Substitutions in a nanobody against a chagasin-domain protein

The starting design is a 126-residue nanobody (VHH) that sits against the β-strands and adjoining loops of its target, a proteinase inhibitor I42 chagasin domain-containing protein from unclassified Spirochaetota. All structures and binding changes described here come from a computational model's assessment of predicted interfaces, and none is measured. Residues are numbered sequentially along each chain shown, without an antibody numbering scheme.

Target sequence: MEKTDAIQLKGMTNVTAAIGDEFVYSGVVHGSVGFTMSYQFDGDPAIEMTGETLEYFHPEKMKAGMKGADEATLTWKFKAVAAGKVTVHFIKEYRFKEESRETIKIIVK

Starting nanobody: DVQLVESGGGLVQAGGSLRVSCAASGRTFSIFYTGWFRQAPGKEREFVAAISLNGDRTYYADSVKGRFTISRDSAKNTVYLQMNSLKPEDTAVYYCAASNRYAFFAYRNERYYEYWGQGTQVTVSS

Computed backbone of the complex, before any changes:
Amino acid sequence: MEKTDAIQLKGMTNVTAAIGDEFVYSGVVHGSVGFTMSYQFDGDPAIEMTGETLEYFHPEKMKAGMKGADEATLTWKFKAVAAGKVTVHFIKEYRFKEESRETIKIIVK
Amino acid sequence: DVQLVESGGGLVQAGGSLRVSCAASGRTFSIFYTGWFRQAPGKEREFVAAISLNGDRTYYADSVKGRFTISRDSAKNTVYLQMNSLKPEDTAVYYCAASNRYAFFAYRNERYYEYWGQGTQVTVSS
């Protein structure tokens, strides 16, 4: 049932969507080295997060306890739940300092 | 923006229980975590507990696991911290805080909490 055509947010600046549409955003994190990712909403309560997954590049090295093996892809899923305009800021940080951000304006009709 | 008001602090005997409350008002849609921090005299402020916006995830400092329970009444925009089996070392000012930024594993880090209440004193006598 679920949509195989969720909207990939990475690289976009403006998105128009309908209630029920789904979105995905992924980024690489490496917590032991200090690379993390966060997001903020601004505007209307038009979207909500529906999923969060972490996929390690080297799960066997993680299981063996190897230091620094926690590099992973962090994926967030969102769903449009109400009409409105929301801005999402995806923020990449190194050692708790903002390194970059990606800002996407979403209009839900 | 968001205002946080704590209540429910007081004096309680060791082994006793106390519930503190944090009422939020304003634009709560953009809040991802509400957390409790505490600061004892002569110590740095430390993480106690946090709860996600929809209540499906809760987190605790090791020192309070099994004794404290954080919960949320979403209809009232109020977060509660039930403190059982209180010890003198739990004596502190308890601060409610709200995070306007979601980050994986960031719930313990006070730098991600933009909004703070005034604090409520909890004193546990021996």

The binder's CDR3 runs along the target strands. Y102 pairs its backbone with target Y39 and lays its ring against target Y39, M49, E52 and W76, while F104 rests on target E52, L54 and L74. Binder R101, R111 and Y112 gather around target E93. In CDR1, F32 lies on target Y39 and F41, and F29 and R27 reach the target loop spanning G43 to P45. From CDR2, R57 forms a salt bridge with target E52. Each step makes one substitution in the running best and is judged against it.

1. The N100E change is predicted to hurt binding badly. Binder N100, in CDR3, only grazes target Q40, and with glutamate there the model cannot place the binder with confidence. A longer, charged side chain may be hard to accommodate near a target that carries several acidic residues, but so light an original contact does not explain so large a loss. N100 stays.

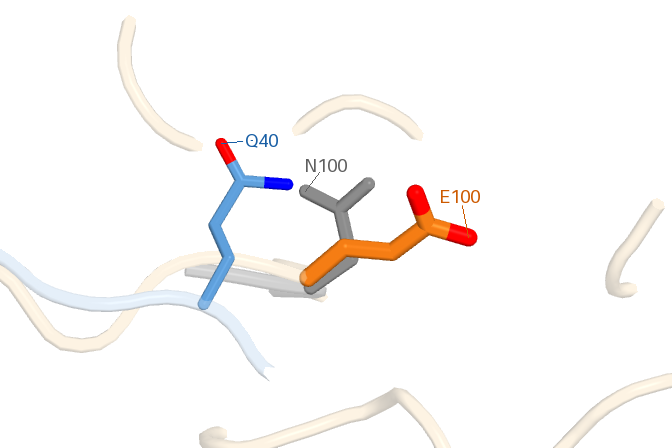
N100E beside target Q40, with the old side chain in gray, the new one in orange and target residues in blue. Each close-up shows one of several predicted models, with close polar atoms joined by dashes; only those that persist from model to model count as bonds in the text.

2. For R101T, predicted affinity is similar to that of the running best. The binder's arginine lies on target S38 and Q40 and forms a salt bridge with E93, but it also comes close to the target's own R101, a like charge. Threonine gives up the bridge and the S38 contact, escapes the repulsion and hydrogen-bonds to Q40. These effects may roughly cancel, and the arginine is kept.

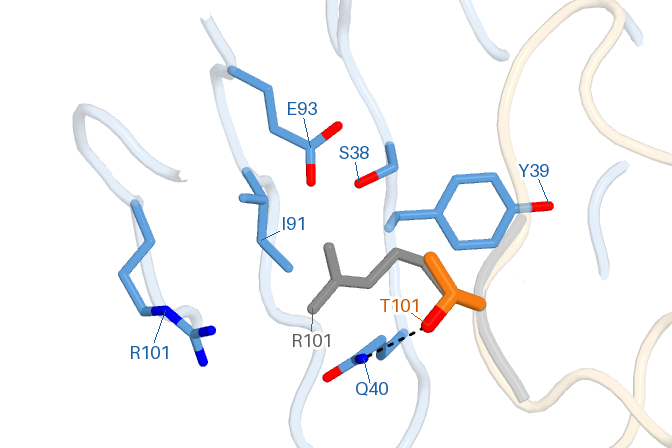
R101T with target S38, Q40, E93 and R101.

3. The F29Y variant performs on par with the running best in the model. Binder F29 rests on D44 and P45 in the target loop. Tyrosine keeps that footing, extends it to target F41 and adds a hydrogen bond to the backbone of G43. The extra contacts bring no clear return in this design, so the substitution is not carried forward.

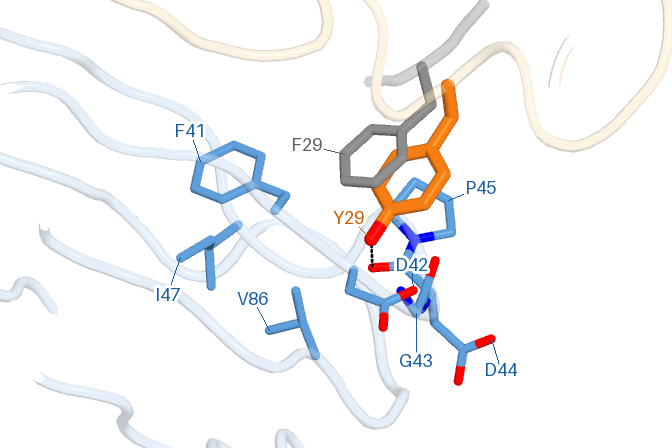
F29Y with target F41, G43, D44 and P45.

4. Introducing Y102F decreases the predicted affinity. The binder's tyrosine nestles among target Y39, M49, E52 and W76 and hydrogen-bonds to E52. Phenylalanine lacks only the hydroxyl, yet no reliable pose emerges. I infer that the bond to E52 helps fix the ring in place, and Y102 stays.

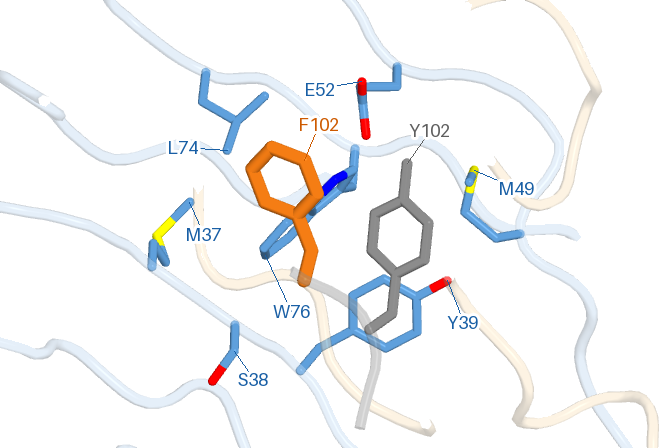
Y102F among target Y39, M49, E52 and W76.

5. The Y102A change is computed to hurt binding severely, and again the pose is uncertain. Alanine removes the ring as well as the hydroxyl. Its backbone could in principle still pair with target Y39, but a methyl group cannot cover M49 and W76. The larger loss suggests that the ring contributes in its own right, and the substitution is dropped.

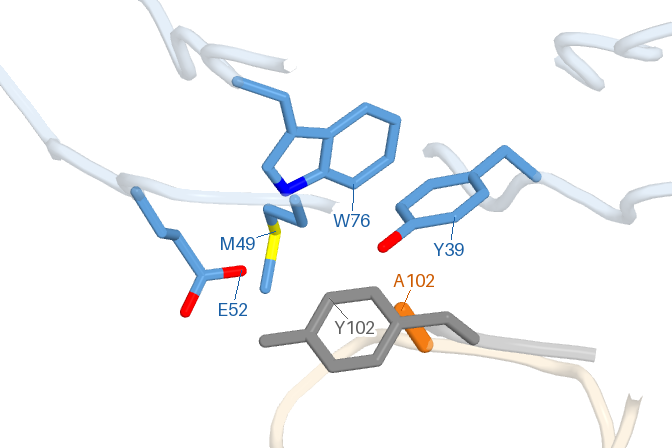
Y102A laid onto the earlier design's pose, with target Y39, M49, E52 and W76.

6. With R111Q, modelled affinity is much the same as before. This CDR3 arginine forms a salt bridge with target E93, hydrogen-bonds to the backbone of F96 and leans on that residue. Glutamine retains just the packing on F96. The polar contacts seem dispensable, perhaps because binder R101 and Y112 also serve E93, but with nothing gained R111 remains.

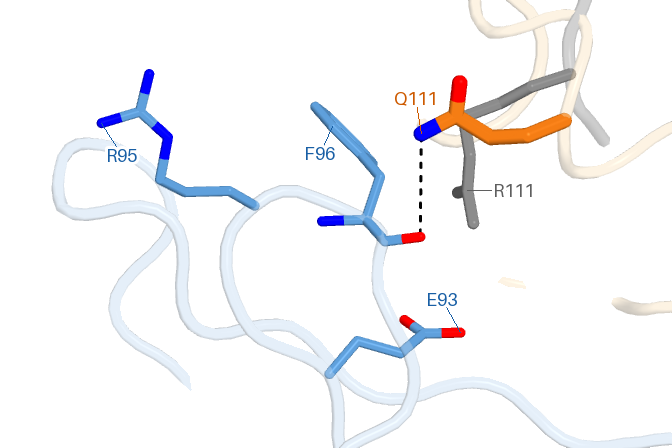
R111Q near target E93 and F96.

7. The Y102L variant is predicted to perform far worse than the running best, with no dependable pose. Leucine offers hydrophobic bulk, but it is branched, has no flat face for target Y39 and W76, and cannot hydrogen-bond to E52. Read alongside phenylalanine and alanine, this suggests that the site wants both the aromatic ring and its hydroxyl. Y102 is retained.

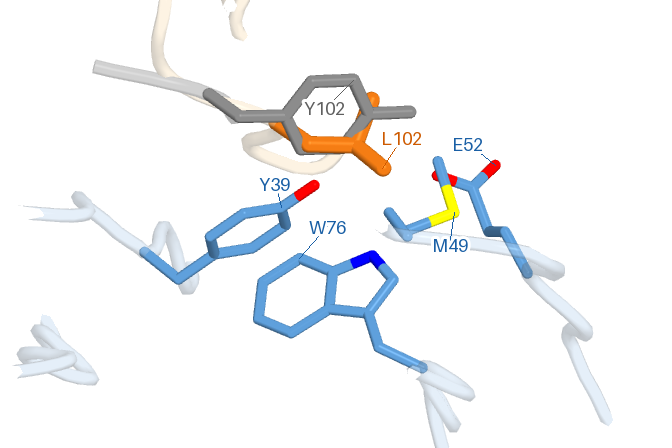
Y102L with target Y39, M49, E52 and W76.

8. Introducing F32S lowers the computed affinity. Binder F32 packs against the target's aromatic Y39 and F41, whereas the serine variant fails to settle into a trustworthy pose. A small polar side chain would leave those rings poorly covered, which is the likely cost. The phenylalanine stays.

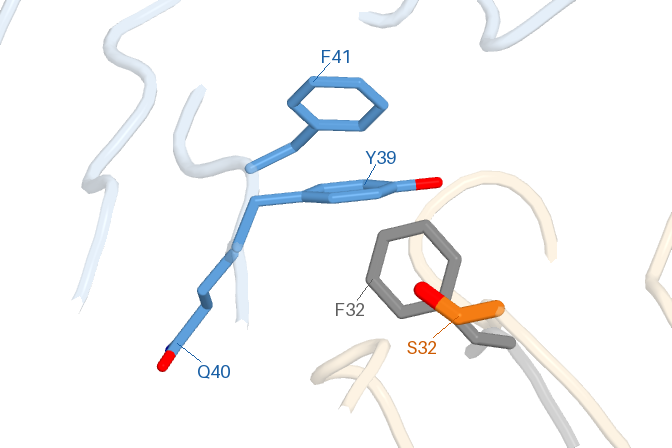
F32S beside target Y39 and F41.

9. The G55L change is predicted to help binding. Glycine at this CDR2 position has no side chain and makes no lasting contact, while leucine reaches target M49 and E52, next to the site that holds binder Y102. Elsewhere, binder N54 gains a hydrogen bond to target Y39 and binder N100 gains one to Q40, although R111 loses its salt bridge with E93. Covering the methionine and the aliphatic stem of the glutamate plausibly extends the buried surface, and the new hydrogen bonds may contribute too. This variant becomes the running best.

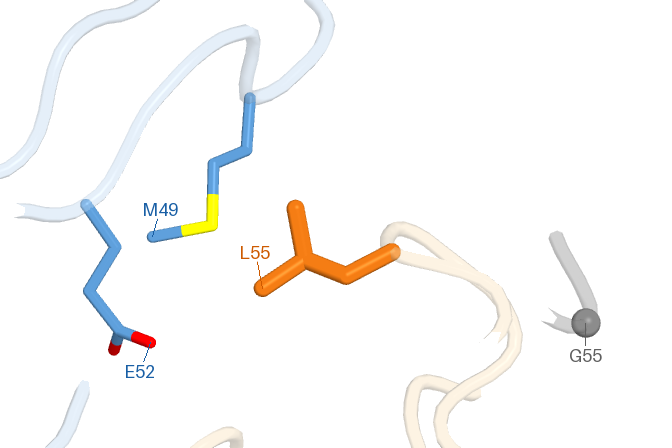
G55L with target M49 and E52, the old binder laid onto the new pose.

10. For A106L, predicted affinity is similar to that of the running best. The CDR3 alanine has no consistent partner. Leucine reaches target T36, and neighboring binder F105 picks up target L54. A small polar residue such as threonine may offer too little hydrophobic surface to reward a leucine, and the substitution is left behind.

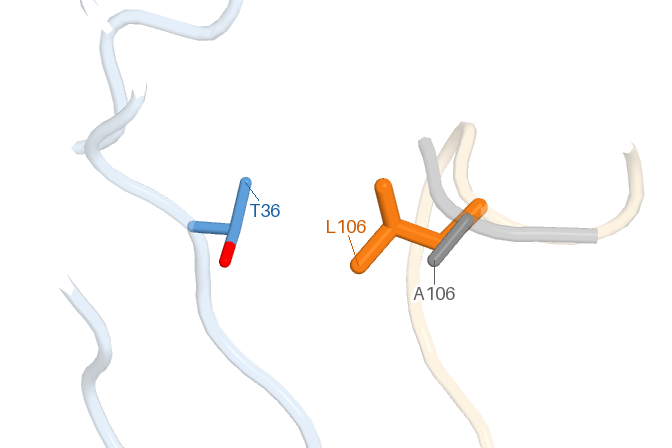
A106L beside target T36.

11. The F105L variant is modelled as performing on par with the running best. Neither side chain holds a persistent contact with the target. The loop around it adjusts, however: binder F104 gains packing on target V29 and a backbone hydrogen bond with M37, while binder A103 leaves target S38. The shifts bring no evident net benefit, so F105 is kept.

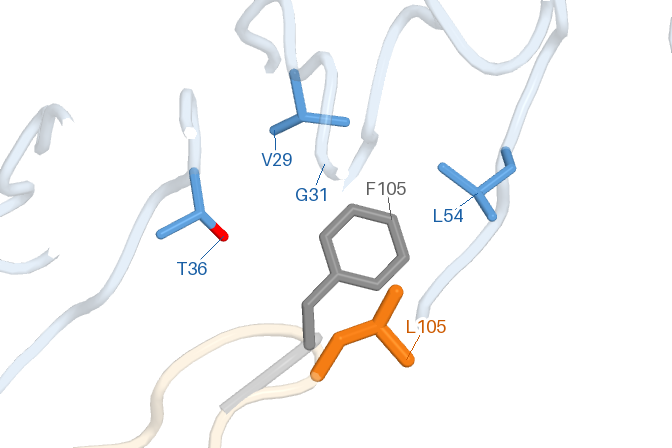
F105L with target V29, G31, T36 and L54.

12. Introducing F104I increases the predicted affinity. Isoleucine touches the same target residues as phenylalanine, namely E52, L54 and L74. Binder F105 now packs on L54 as well, while binder R57 loses its salt bridge with E52. The contacts alone do not explain the gain, though a compact, β-branched side chain may fit the target's leucines better and suits an extended backbone. I104 joins L55 in the running best.

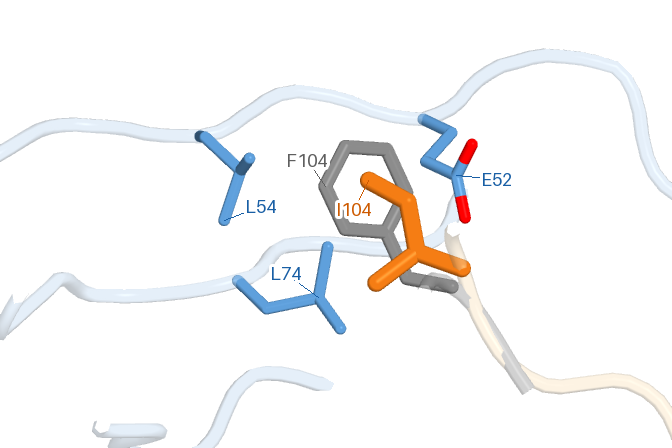
F104I against target E52, L54 and L74.

13. The R101H change is expected to hurt binding. Like threonine earlier, histidine packs on target Q40 and hydrogen-bonds to it, giving up S38 and the salt bridge with E93. Since threonine was tolerated, losing the bridge cannot be a general explanation. It may matter more now that binder R111 no longer pairs with E93, or the rigid ring may fit less well, and these variants cannot separate the two ideas. The arginine stays.

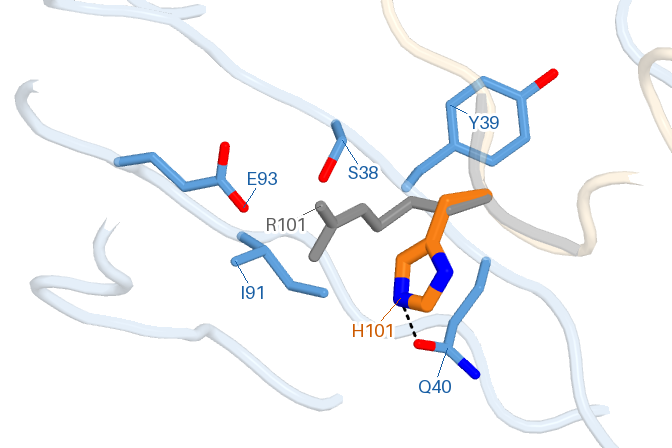
R101H with target S38, Q40 and E93.

14. For F29Y, now made in the design carrying L55 and I104, predicted affinity is higher than that of the running best. Phenylalanine here already covers target F41, D44 and P45. Tyrosine preserves that packing and hydrogen-bonds to the backbone of target I47, whereas in step 3 its partner was G43. Binder S30 also gains a hydrogen bond to the backbone of target F41, and the R57 salt bridge with E52 returns. The intervening substitutions may have seated CDR1 where the hydroxyl is more useful, so a neutral result need not hold in another background. Y29 is carried forward.

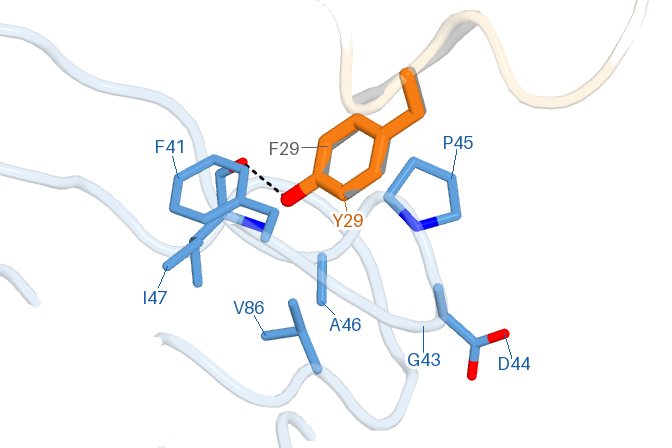
F29Y with target F41, D44, P45 and I47.

15. The A103S variant performs about as well as the running best in the model. Serine keeps alanine's contact with target S38 and adds a hydrogen bond to the backbone of M37. Meanwhile binder I104 loses target L74, and F105 moves from target L54 to G31 and T36. The new bond seems to be offset by poorer packing on the leucines, and A103 is retained.

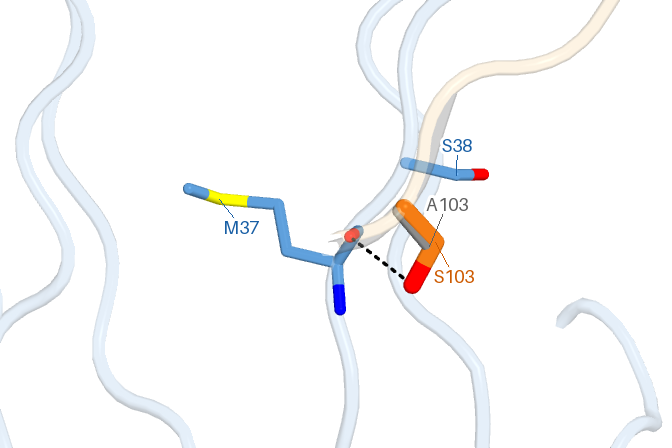
A103S beside target M37 and S38.

16. Introducing F32I reduces the modelled affinity. Isoleucine still touches target Y39 but no longer reaches F41, and binder S30 loses its hydrogen bond to the F41 backbone. With serine also unfavorable, the position appears to need more than hydrophobicity, probably a ring broad enough to span both target aromatics. F32 stays.

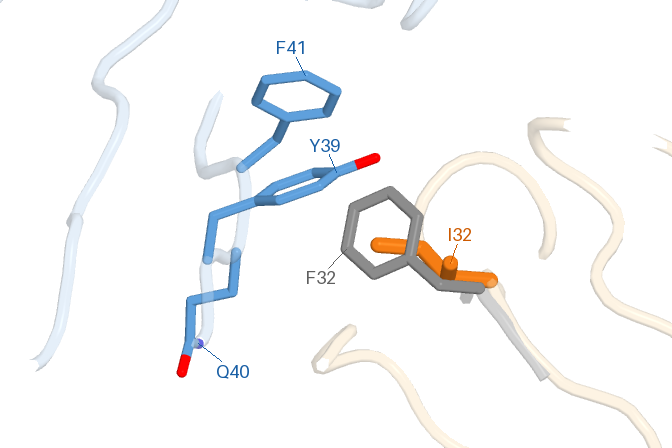
F32I with target Y39 and F41.

17. The Y29V change is predicted to hurt binding. Valine makes no stable contact, forfeiting the packing on target F41, D44 and P45 and the hydrogen bond to I47. The S30 hydrogen bond goes too, and in CDR2 binder N54 loses target M49 while L55 loses E52. Valine is probably too short for this site, and the distant losses suggest that the aromatic ring helps seat the whole binder. Y29 is kept.

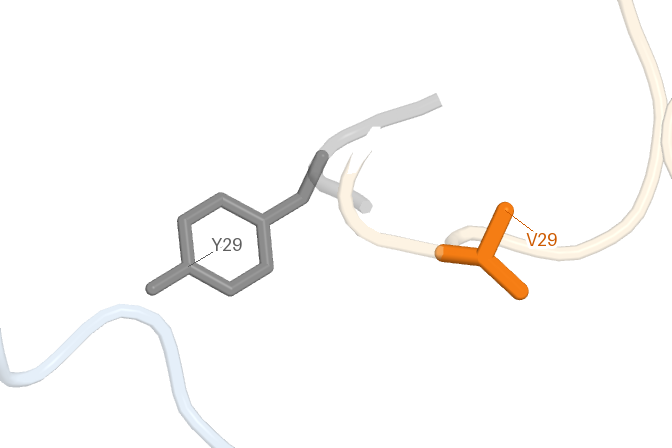
Y29V, with the old binder laid onto the new pose and no target residue close enough to be drawn.

18. With Y29R, computed affinity is far lower than that of the running best. Arginine touches only target P45 and forms no salt bridge with nearby D44, and binder S30, N54 and L55 lose the same contacts as with valine. Length and positive charge appear to be no replacement for a ring. The contacts do not show why the loss exceeds valine's, although a charge left without a partner could be costly. The substitution is discarded.

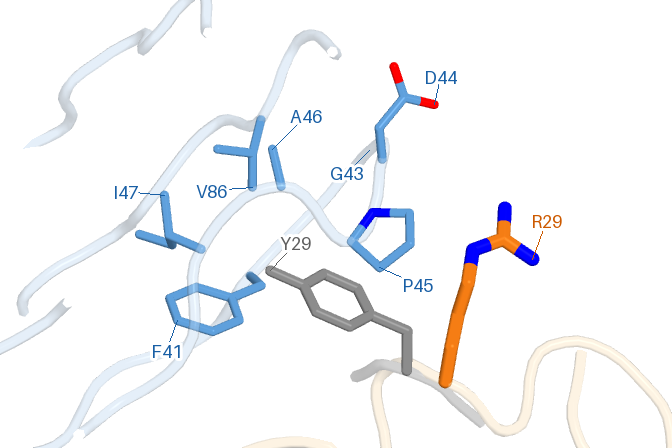
Y29R with target F41, D44, P45 and I47.

19. The R57N variant is predicted to perform on par with the running best. The binder's arginine forms a salt bridge with target E52, and asparagine has no regular contact at all. The bridge seems to be worth little, consistent with its disappearance during the improvement in step 12, perhaps because water competes well for these charges. R57 remains.

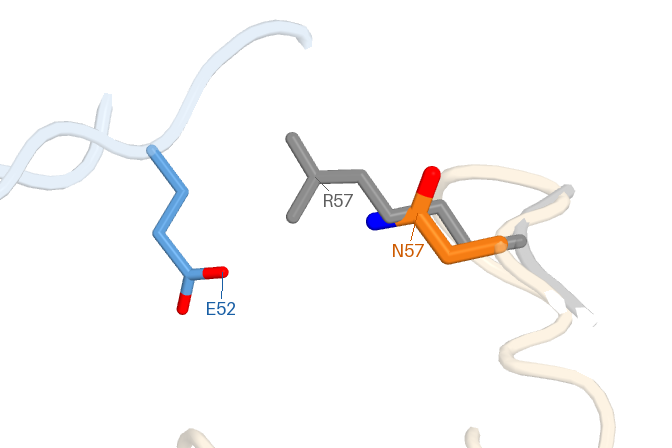
R57N near target E52.

The best design overall comes from step 14 and carries F29Y, G55L and F104I. It is predicted to bind far better than the starting design, and its interface is modelled with confidence.

Final nanobody: DVQLVESGGGLVQAGGSLRVSCAASGRTYSIFYTGWFRQAPGKEREFVAAISLNLDRTYYADSVKGRFTISRDSAKNTVYLQMNSLKPEDTAVYYCAASNRYAIFAYRNERYYEYWGQGTQVTVSS

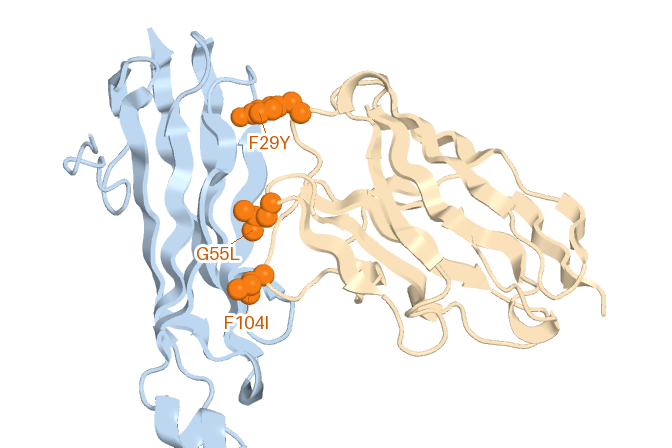
The final complex, with the target in pale blue, the binder in pale orange and the side chains that differ from the start as orange spheres.

For this target, the predictions favor aromatic side chains at binder positions 102, 32 and 29. Position 102 wants tyrosine, with its ring among target Y39, M49 and W76 and its hydroxyl toward E52. Position 32 wants a phenylalanine spanning target Y39 and F41. Position 29 needs a ring against target F41, D44 and P45, preferably tyrosine once L55 and I104 are present. Around these, the model prefers aliphatic packing, with leucine at 55 over target M49 and E52 and isoleucine at 104 against target L54 and L74.

The predictions argue against replacing those rings with small, branched or charged side chains, and against glutamate at 100 or histidine at 101. The salt bridges from binder positions 57 and 111 can each be given up at little predicted cost, and the substitutions tried at 103, 105 and 106 make no clear difference. What the model rewards most consistently is a side chain whose shape fits the target's aromatic and hydrophobic surface, with a hydrogen bond where the geometry suits one.